An asparagine near the start of a helix sits in the middle of this binding site, flanked by polar loop residues on one side and a hydrophobic patch on the other. The target is a response regulatory domain-containing protein from Planctomycetota, possibly just one domain of it, and the binder is a 94-residue minibinder. All structures and binding effects here are model predictions, and experiments might show otherwise.

Target sequence: MATLLLADDNRNIREFCRRELEDEGYQVIVARDGGEALRLTSRLRPDLVILDICMPGIDGLEAVARIKTTQPDLPVVFFTSFDDACTRDERSCHATACVEKRHDLTELKRVVANALRSRRESQPYRLGLPPAVLGASPTT

Starting binder: SMSKKEIAEQAAKDTKEATKEVIKIAKEKGIKTQEDLAKLIKDILKKLLKKYKDKKLRKKITKDFLFKVFENNDVDDIFDVDLYKKLLEKFSGL

The two are predicted to dock like this:
Amino acid sequence: MATLLLADDNRNIREFCRRELEDEGYQVIVARDGGEALRLTSRLRPDLVILDICMPGIDGLEAVARIKTTQPDLPVVFFTSFDDACTRDERSCHATACVEKRHDLTELKRVVANALRSRRESQPYRLGLPPAVLGASPTT
Amino acid sequence: SMSKKEIAEQAAKDTKEATKEVIKIAKEKGIKTQEDLAKLIKDILKKLLKKYKDKKLRKKITKDFLFKVFENNDVDDIFDVDLYKKLLEKFSGL
Repeated sequence: MATLLLADDNRNIREFCRRELEDEGYQVIVARDGGEALRLTSRLRPDLVILDICMPGIDGLEAVARIKTTQPDLPVVFFTSFDDACTRDERSCHATACVEKRHDLTELKRVVANALRSRRESQPYRLGLPPAVLGASPTT
Repeated sequence: SMSKKEIAEQAAKDTKEATKEVIKIAKEKGIKTQEDLAKLIKDILKKLLKKYKDKKLRKKITKDFLFKVFENNDVDDIFDVDLYKKLLEKFSGL
């Protein structure tokens, strides 16, 4: 069971997305701003973080940069109304994906599932195997 | 005549403007109750839908508009998840 952290300063988005993601079988931790997101990510070490970009104080771009400093393998997905900011700021390169806020959460759910799957597949040390063993043999 | 893509782009533009109008008026009038906000949303939605006759498109516009108001930080203390779901059903036939 994967644990997600969802950070958004809008209580409606937090409640709506929490309900939908819990229905998918995730445990969901909510944060009301970027500072809380950083504290909870450090303390609880979720499997994936979902961030809005536009938050008061520490915004999502600053939050992803700080998260990646201490947990470089932690997937971070932007869920935001503003896609252009993700593509123009160098800090956006730390995010795994960027998803637009919509009433239909199918894309968010797909991106979250893909990011969790990709993380599991790319972490050979979690399985006790060196990277060279896992990637050394193309098929025969 | 306009293509389906051009109609969808115009509907998205009109929906953004209608959302801004709701937020502007809610702030100007100091709307603080769900009843007053719902009445404002209904009035603006009816105005928005006057441009569109296709039943499926009107339903999509209604969902998109209500969600854009719902996600707005200026009204999230009034327009909560329960009101959002109620208005989705109530306004689906406008």

That asparagine is target N12, which forms backbone hydrogen bonds with binder F70 and F79. On the binder's third helix, F67 lies against target I13, F16, K101, R102 and H103. In the following loop, binder N73 hydrogen bonds to target D9 and N10, and on the fourth helix, binder V81 rests against target E15 and R19.

Step 1 is F79I, in the loop between the binder's third and fourth helices. Placed in the starting design, it shifts predicted binding favorably. Isoleucine keeps the backbone hydrogen bond to target N12 and adds no contact, so the interface does not explain the gain. A smaller, branched side chain may suit the loop better. F79I is carried forward.

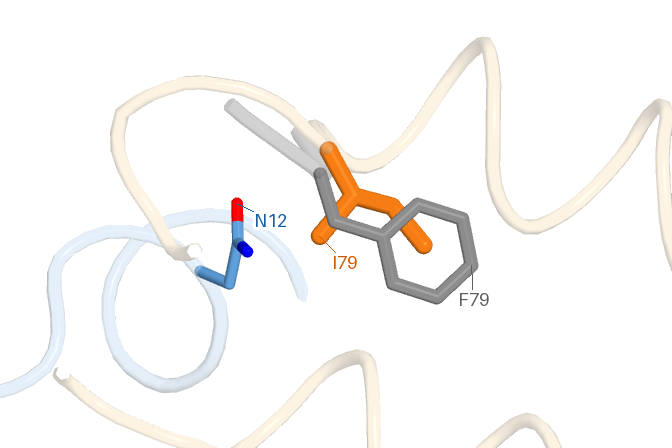
Binder mutation F79I beside target N12, with the old side chain in gray, the new one in orange and the target in blue. Only one of the repeated predictions is pictured each time, with dashes for its possible hydrogen bonds; some don't hold up in repeat predictions, and the text doesn't count them.

Step 2 pairs E71D in the third helix with D82H in the fourth. With the best design so far as reference, predicted affinity is about maintained. Binder D71 keeps the contacts with target N10 and I13 and gains a salt bridge to K101, but sits near the like charge of target D8. Binder H82 gives up a salt bridge to target R19. Gains and losses may cancel, and neither mutation is kept.

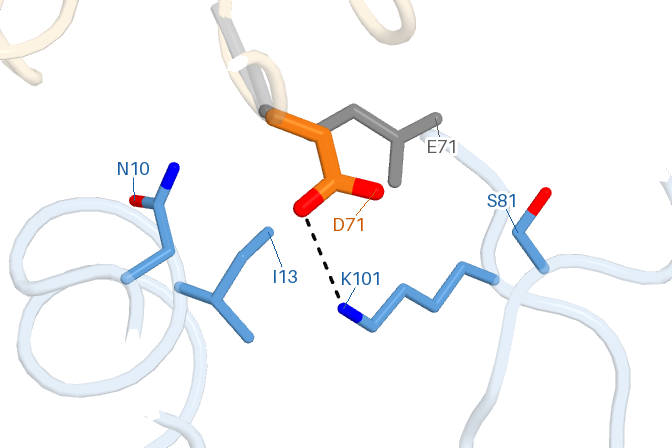
Binder mutation E71D with target N10, I13, S81 and K101.

Step 3 applies F70T in the third helix and L88E in the fourth, and predicted binding goes down. Threonine retains the contacts with target N12 but does not reach F16 as the ring did. Binder position 88 has no lasting target contact before or after. Less hydrophobic bulk at 70 could be the cost, though the new charge at 88 may also matter. Both are dropped.

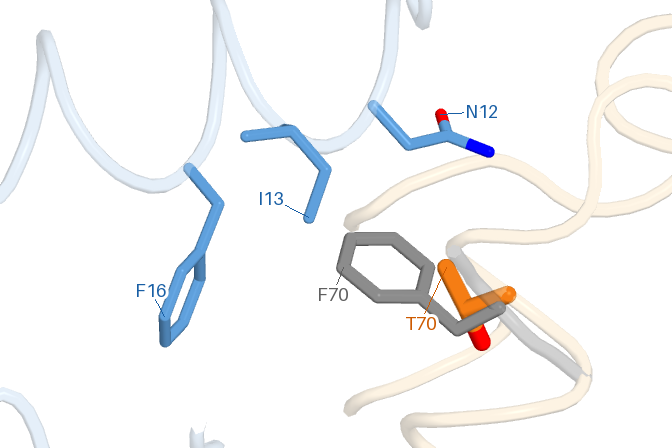
Binder mutation F70T with target N12, I13 and F16.

Step 4 places I79S and Y84T in the best design so far, and modelled binding shifts very unfavorably. Beforehand, binder I79 bonds to target N12 through the backbone, and Y84 on the fourth helix grazes target F16 and H103. Afterward the binder cannot be placed reliably. Swapping large side chains for small polar ones may undermine this end of the binder, but their effects cannot be separated.

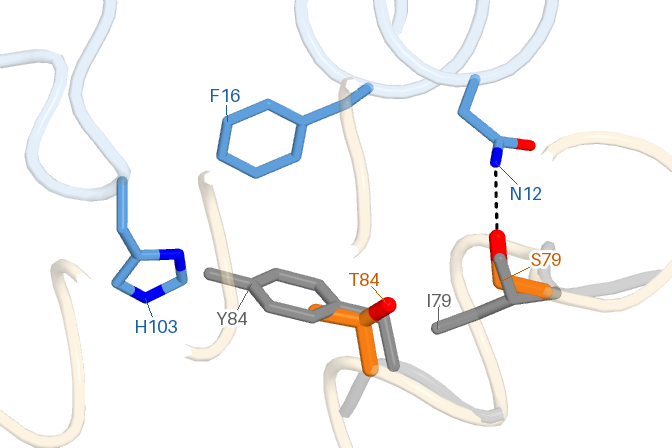
Binder mutations I79S and Y84T with target N12, F16 and H103.

Step 5 combines N72V in the loop with L88Y in the fourth helix. Computed affinity decreases relative to the best design so far. Valine only brushes target N10, as asparagine did, and tyrosine finds no steady partner on the target. The contacts leave the loss unexplained, and the pair is set aside.

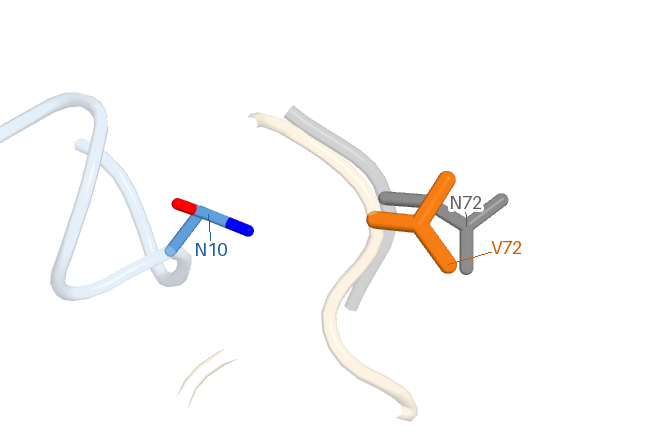
Binder mutation N72V with target N10.

Step 6 applies F67Y to the third helix, and binding is predicted to fall sharply. Tyrosine lies against the same target residues as phenylalanine: I13, F16, K101, R102 and H103. The only chemical difference is a hydroxyl group. A plausible reading is that this pocket has no room for it, or strips it of water without offering a hydrogen bond in return. Binder F67 stays.

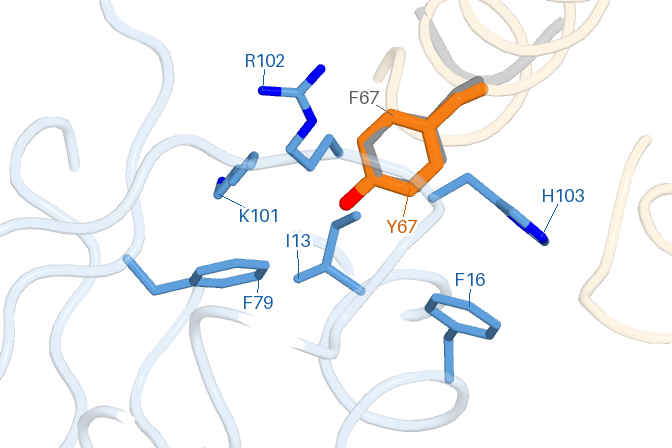
Binder mutation F67Y among the target's I13, F16, F79, K101, R102 and H103.

Step 7 puts D80Y into the loop of the best design so far, shifting predicted binding very unfavorably. The aspartate has only glancing contact with target N12, whereas the tyrosine leans on target R11, and binder N73 gains packing against target N10. Added contact evidently need not help. The loop may depend on a small polar residue here, since aspartate often stabilizes turns and the starts of helices.

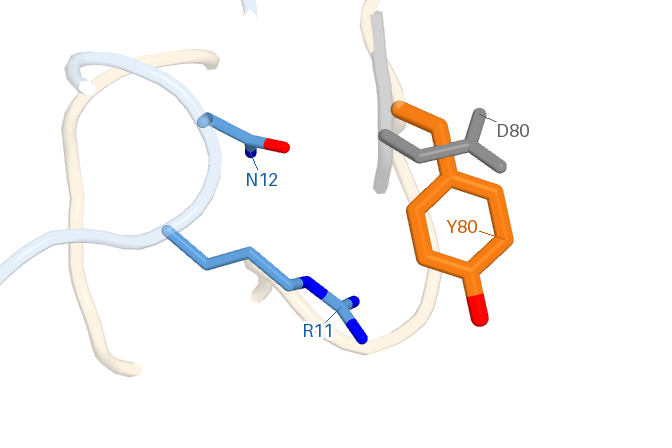
Binder mutation D80Y with target R11 and N12.

Step 8 is I79N, after which expected affinity decreases against the best design so far. The backbone bond to target N12 survives, but contacts move elsewhere. Binder D77 and K85 gain salt bridges to target R11 and E20, respectively, while binder K68 loses its bridge to target D83 and N73 loses its hydrogen bond to target D9. A polar side chain at 79 may change how the loop seats the binder. Isoleucine is retained.

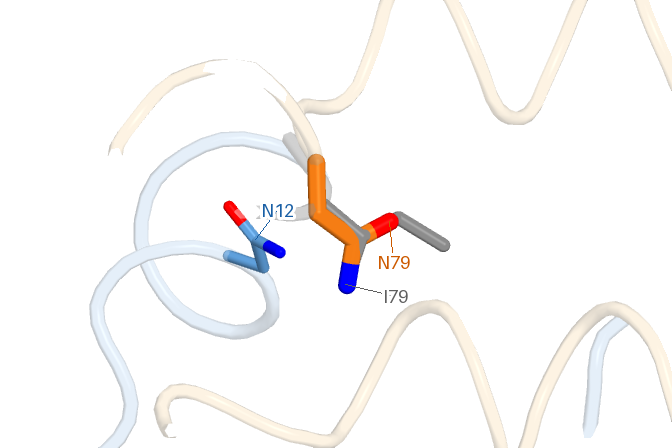
Binder mutation I79N with target N12.

Step 9 applies K16R in the binder's first helix and K68F in its third, and modelled binding goes down. The lysine at 16 skims target D83, while the arginine settles against target F82. At 68, a salt bridge to target D83 gives way to a faint contact with K101. Losing that charge pair is a reasonable suspect, although neither mutation is tested alone.

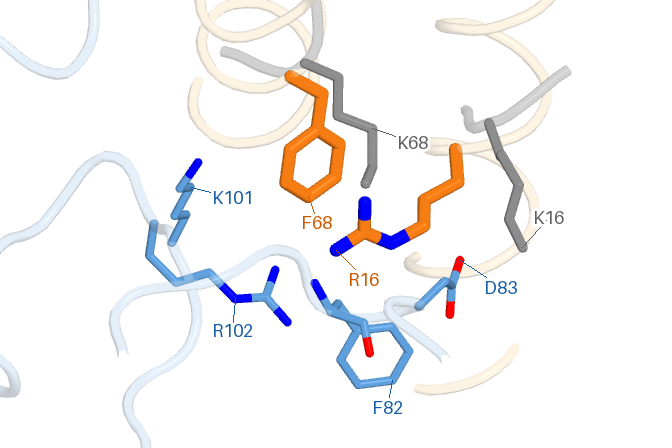
Binder mutations K16R and K68F with target F82, D83, K101 and R102.

Step 10 brings F67M and N73L into the best design so far, with a large unfavorable shift in predicted binding. No dependable arrangement of the complex emerges. Methionine replaces the flat ring that lay among target I13, F16 and K101 to H103, and the leucine side chain cannot reproduce the hydrogen bonds to target D9 and N10. Either loss, or both, could be responsible.

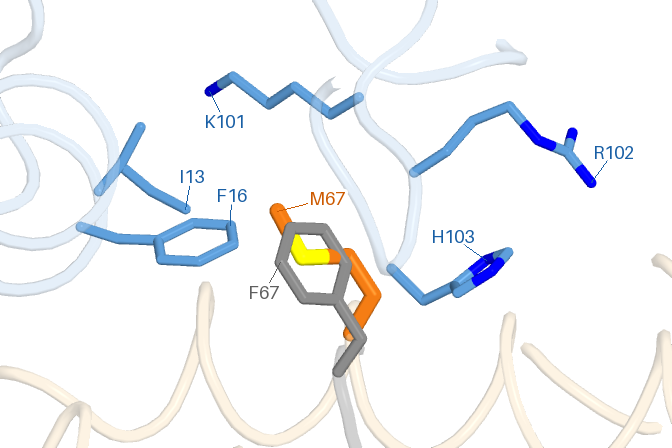
Binder mutation F67M with target I13, F16, K101, R102 and H103.

Step 11 pairs K16N with E71H. Predicted affinity decreases with the best design so far as reference. Histidine preserves the backbone bond to target N10 and the packing against I13. Binder position 16 loses its light touch on target D83, and the salt bridge from binder K68 to D83 also disappears. As in step 9, weaker pairing with that acidic residue may contribute.

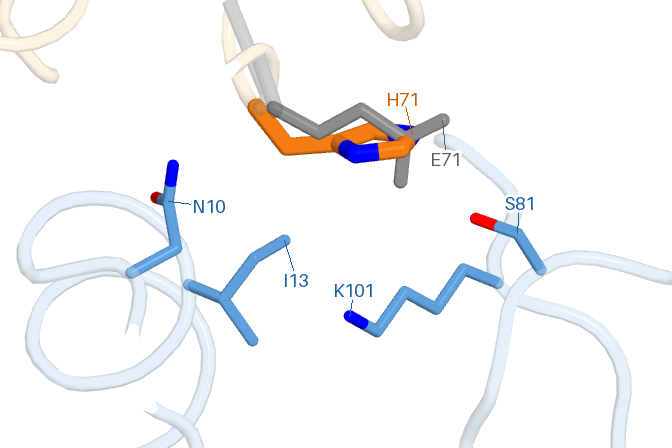
Binder mutation E71H with target N10, I13, S81 and K101.

Step 12 applies F70H and D80K, and computed binding drops steeply. The binder's position becomes too uncertain to read new contacts. Histidine puts a more polar ring where phenylalanine met target N12 and F16, and lysine reverses a loop charge in the neighborhood of target R11. Both are plausible liabilities, and neither is kept.

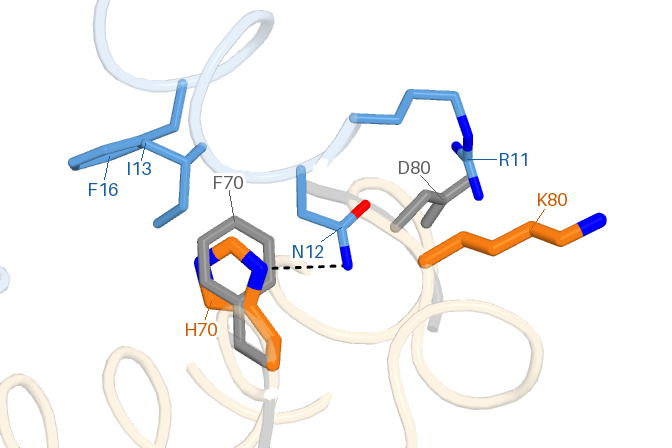
Binder mutations F70H and D80K with target R11, N12, I13 and F16.

Step 13 places I79Y in the best design so far and shifts expected binding unfavorably. Once again the backbone bond to target N12 is unchanged. Isoleucine now outperforms phenylalanine, tyrosine and asparagine, which suggests that this position favors a compact aliphatic side chain, perhaps to support the loop's shape.

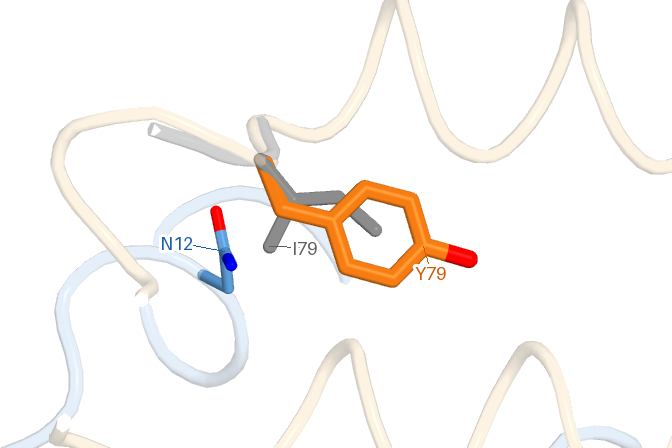
Binder mutation I79Y with target N12.

Step 14 is F70N alone. Predicted affinity decreases greatly from that of the best design so far, which still carries only F79I. Where phenylalanine lay against target N12 and F16, asparagine yields no trustworthy bound structure. This isolates binder position 70 and, together with steps 3 and 12, suggests that it needs a hydrophobic side chain.

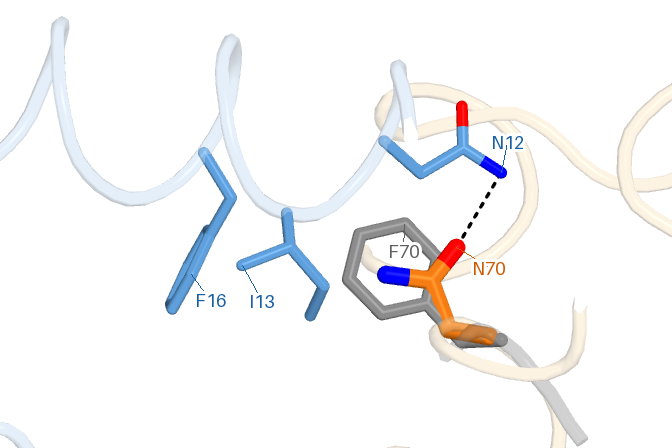
Binder mutation F70N with target N12, I13 and F16.

Step 15 applies F70L and E71A, neighbors at the end of the third helix, and predicted binding goes up. Leucine keeps the backbone bond and packing with target N12 but loses contact with F16, so that contact is dispensable here and its loss alone is unlikely to explain step 3. Alanine keeps the backbone bond to target N10 and the packing against I13. Leucine may supply enough nonpolar bulk while alanine removes a charge beside a hydrophobic residue, but the credit cannot be divided. Both are carried forward.

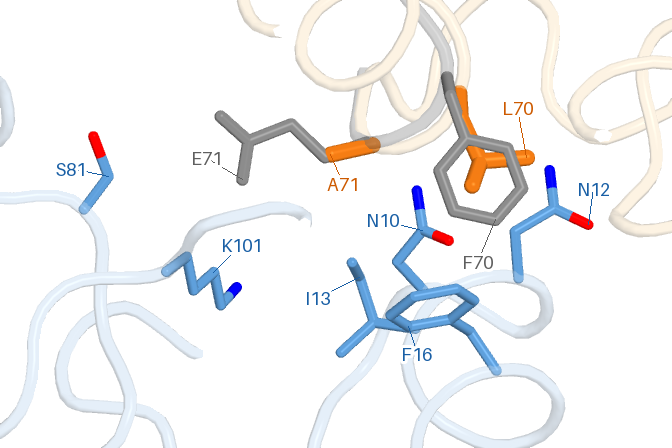
Binder mutations F70L and E71A with target N10, N12, I13, F16, S81 and K101.

Step 16 puts D76Q and D80N into the loop of the best design so far, shifting modelled binding favorably. Glutamine keeps the existing backbone bond with target R11 and adds a hydrogen bond to that residue's backbone. Asparagine at 80 remains small and polar and still only grazes target N12. Elsewhere, binder D77 gains a salt bridge to target R11 and binder D64 a hydrogen bond to target H103. The closer engagement of R11 may explain the gain, which belongs to the pair. Both are kept.

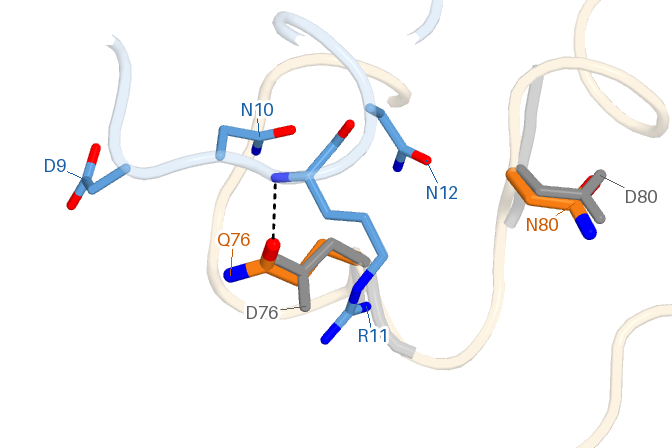
Binder mutations D76Q and D80N with target D9, N10, R11 and N12.

The best design overall carries F70L, E71A, D76Q, F79I and D80N. It is predicted to bind far better than the start, and its interface is modelled with confidence.

Final binder: SMSKKEIAEQAAKDTKEATKEVIKIAKEKGIKTQEDLAKLIKDILKKLLKKYKDKKLRKKITKDFLFKVLANNDVQDIINVDLYKKLLEKFSGL

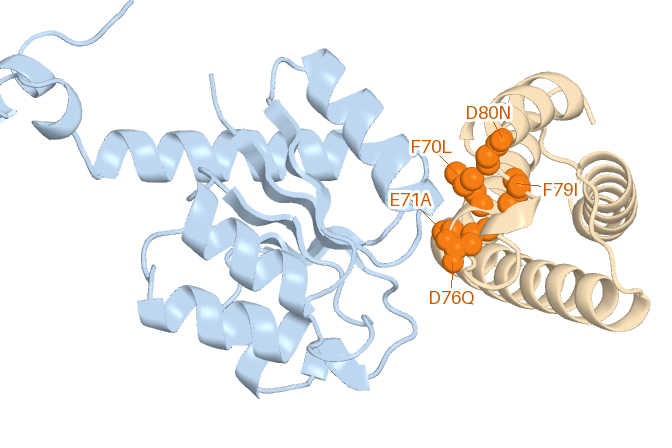
The whole final complex, with the target in pale blue, the binder in pale orange and the side chains that differ from the start as orange spheres.

The predictions favor a binder that sets a hydrophobic helix face against this target. Binder position 67 does best as phenylalanine, lying among target I13, F16 and K101 to H103. Position 70 appears to need a sizeable nonpolar side chain against target N12, though not necessarily a ring, and alanine suffices at 71 alongside leucine at 70. Binder V81 and Y84 cover target F16 in the final complex.

Along target D9 to N12, the favored interface relies on hydrogen bonds, made through the backbone at binder positions 70, 71, 76 and 79 and supplemented by N73 and Q76. The loop fares best with isoleucine at 79 and a small polar residue at 80. Around the rim, binder D77 and D82 meet target R11 and R19, and a binder lysine, K16 in the final design, pairs with target D83.

The predictions argue against a hydroxyl on the ring at binder position 67, polar side chains at 70, aromatic or polar ones at 79, and a bulky ring at 80. With less certainty, because the mutations come in pairs, they also disfavor a positive charge at 80, a hydrophobic replacement for N73, and removal of the lysines that face target D83.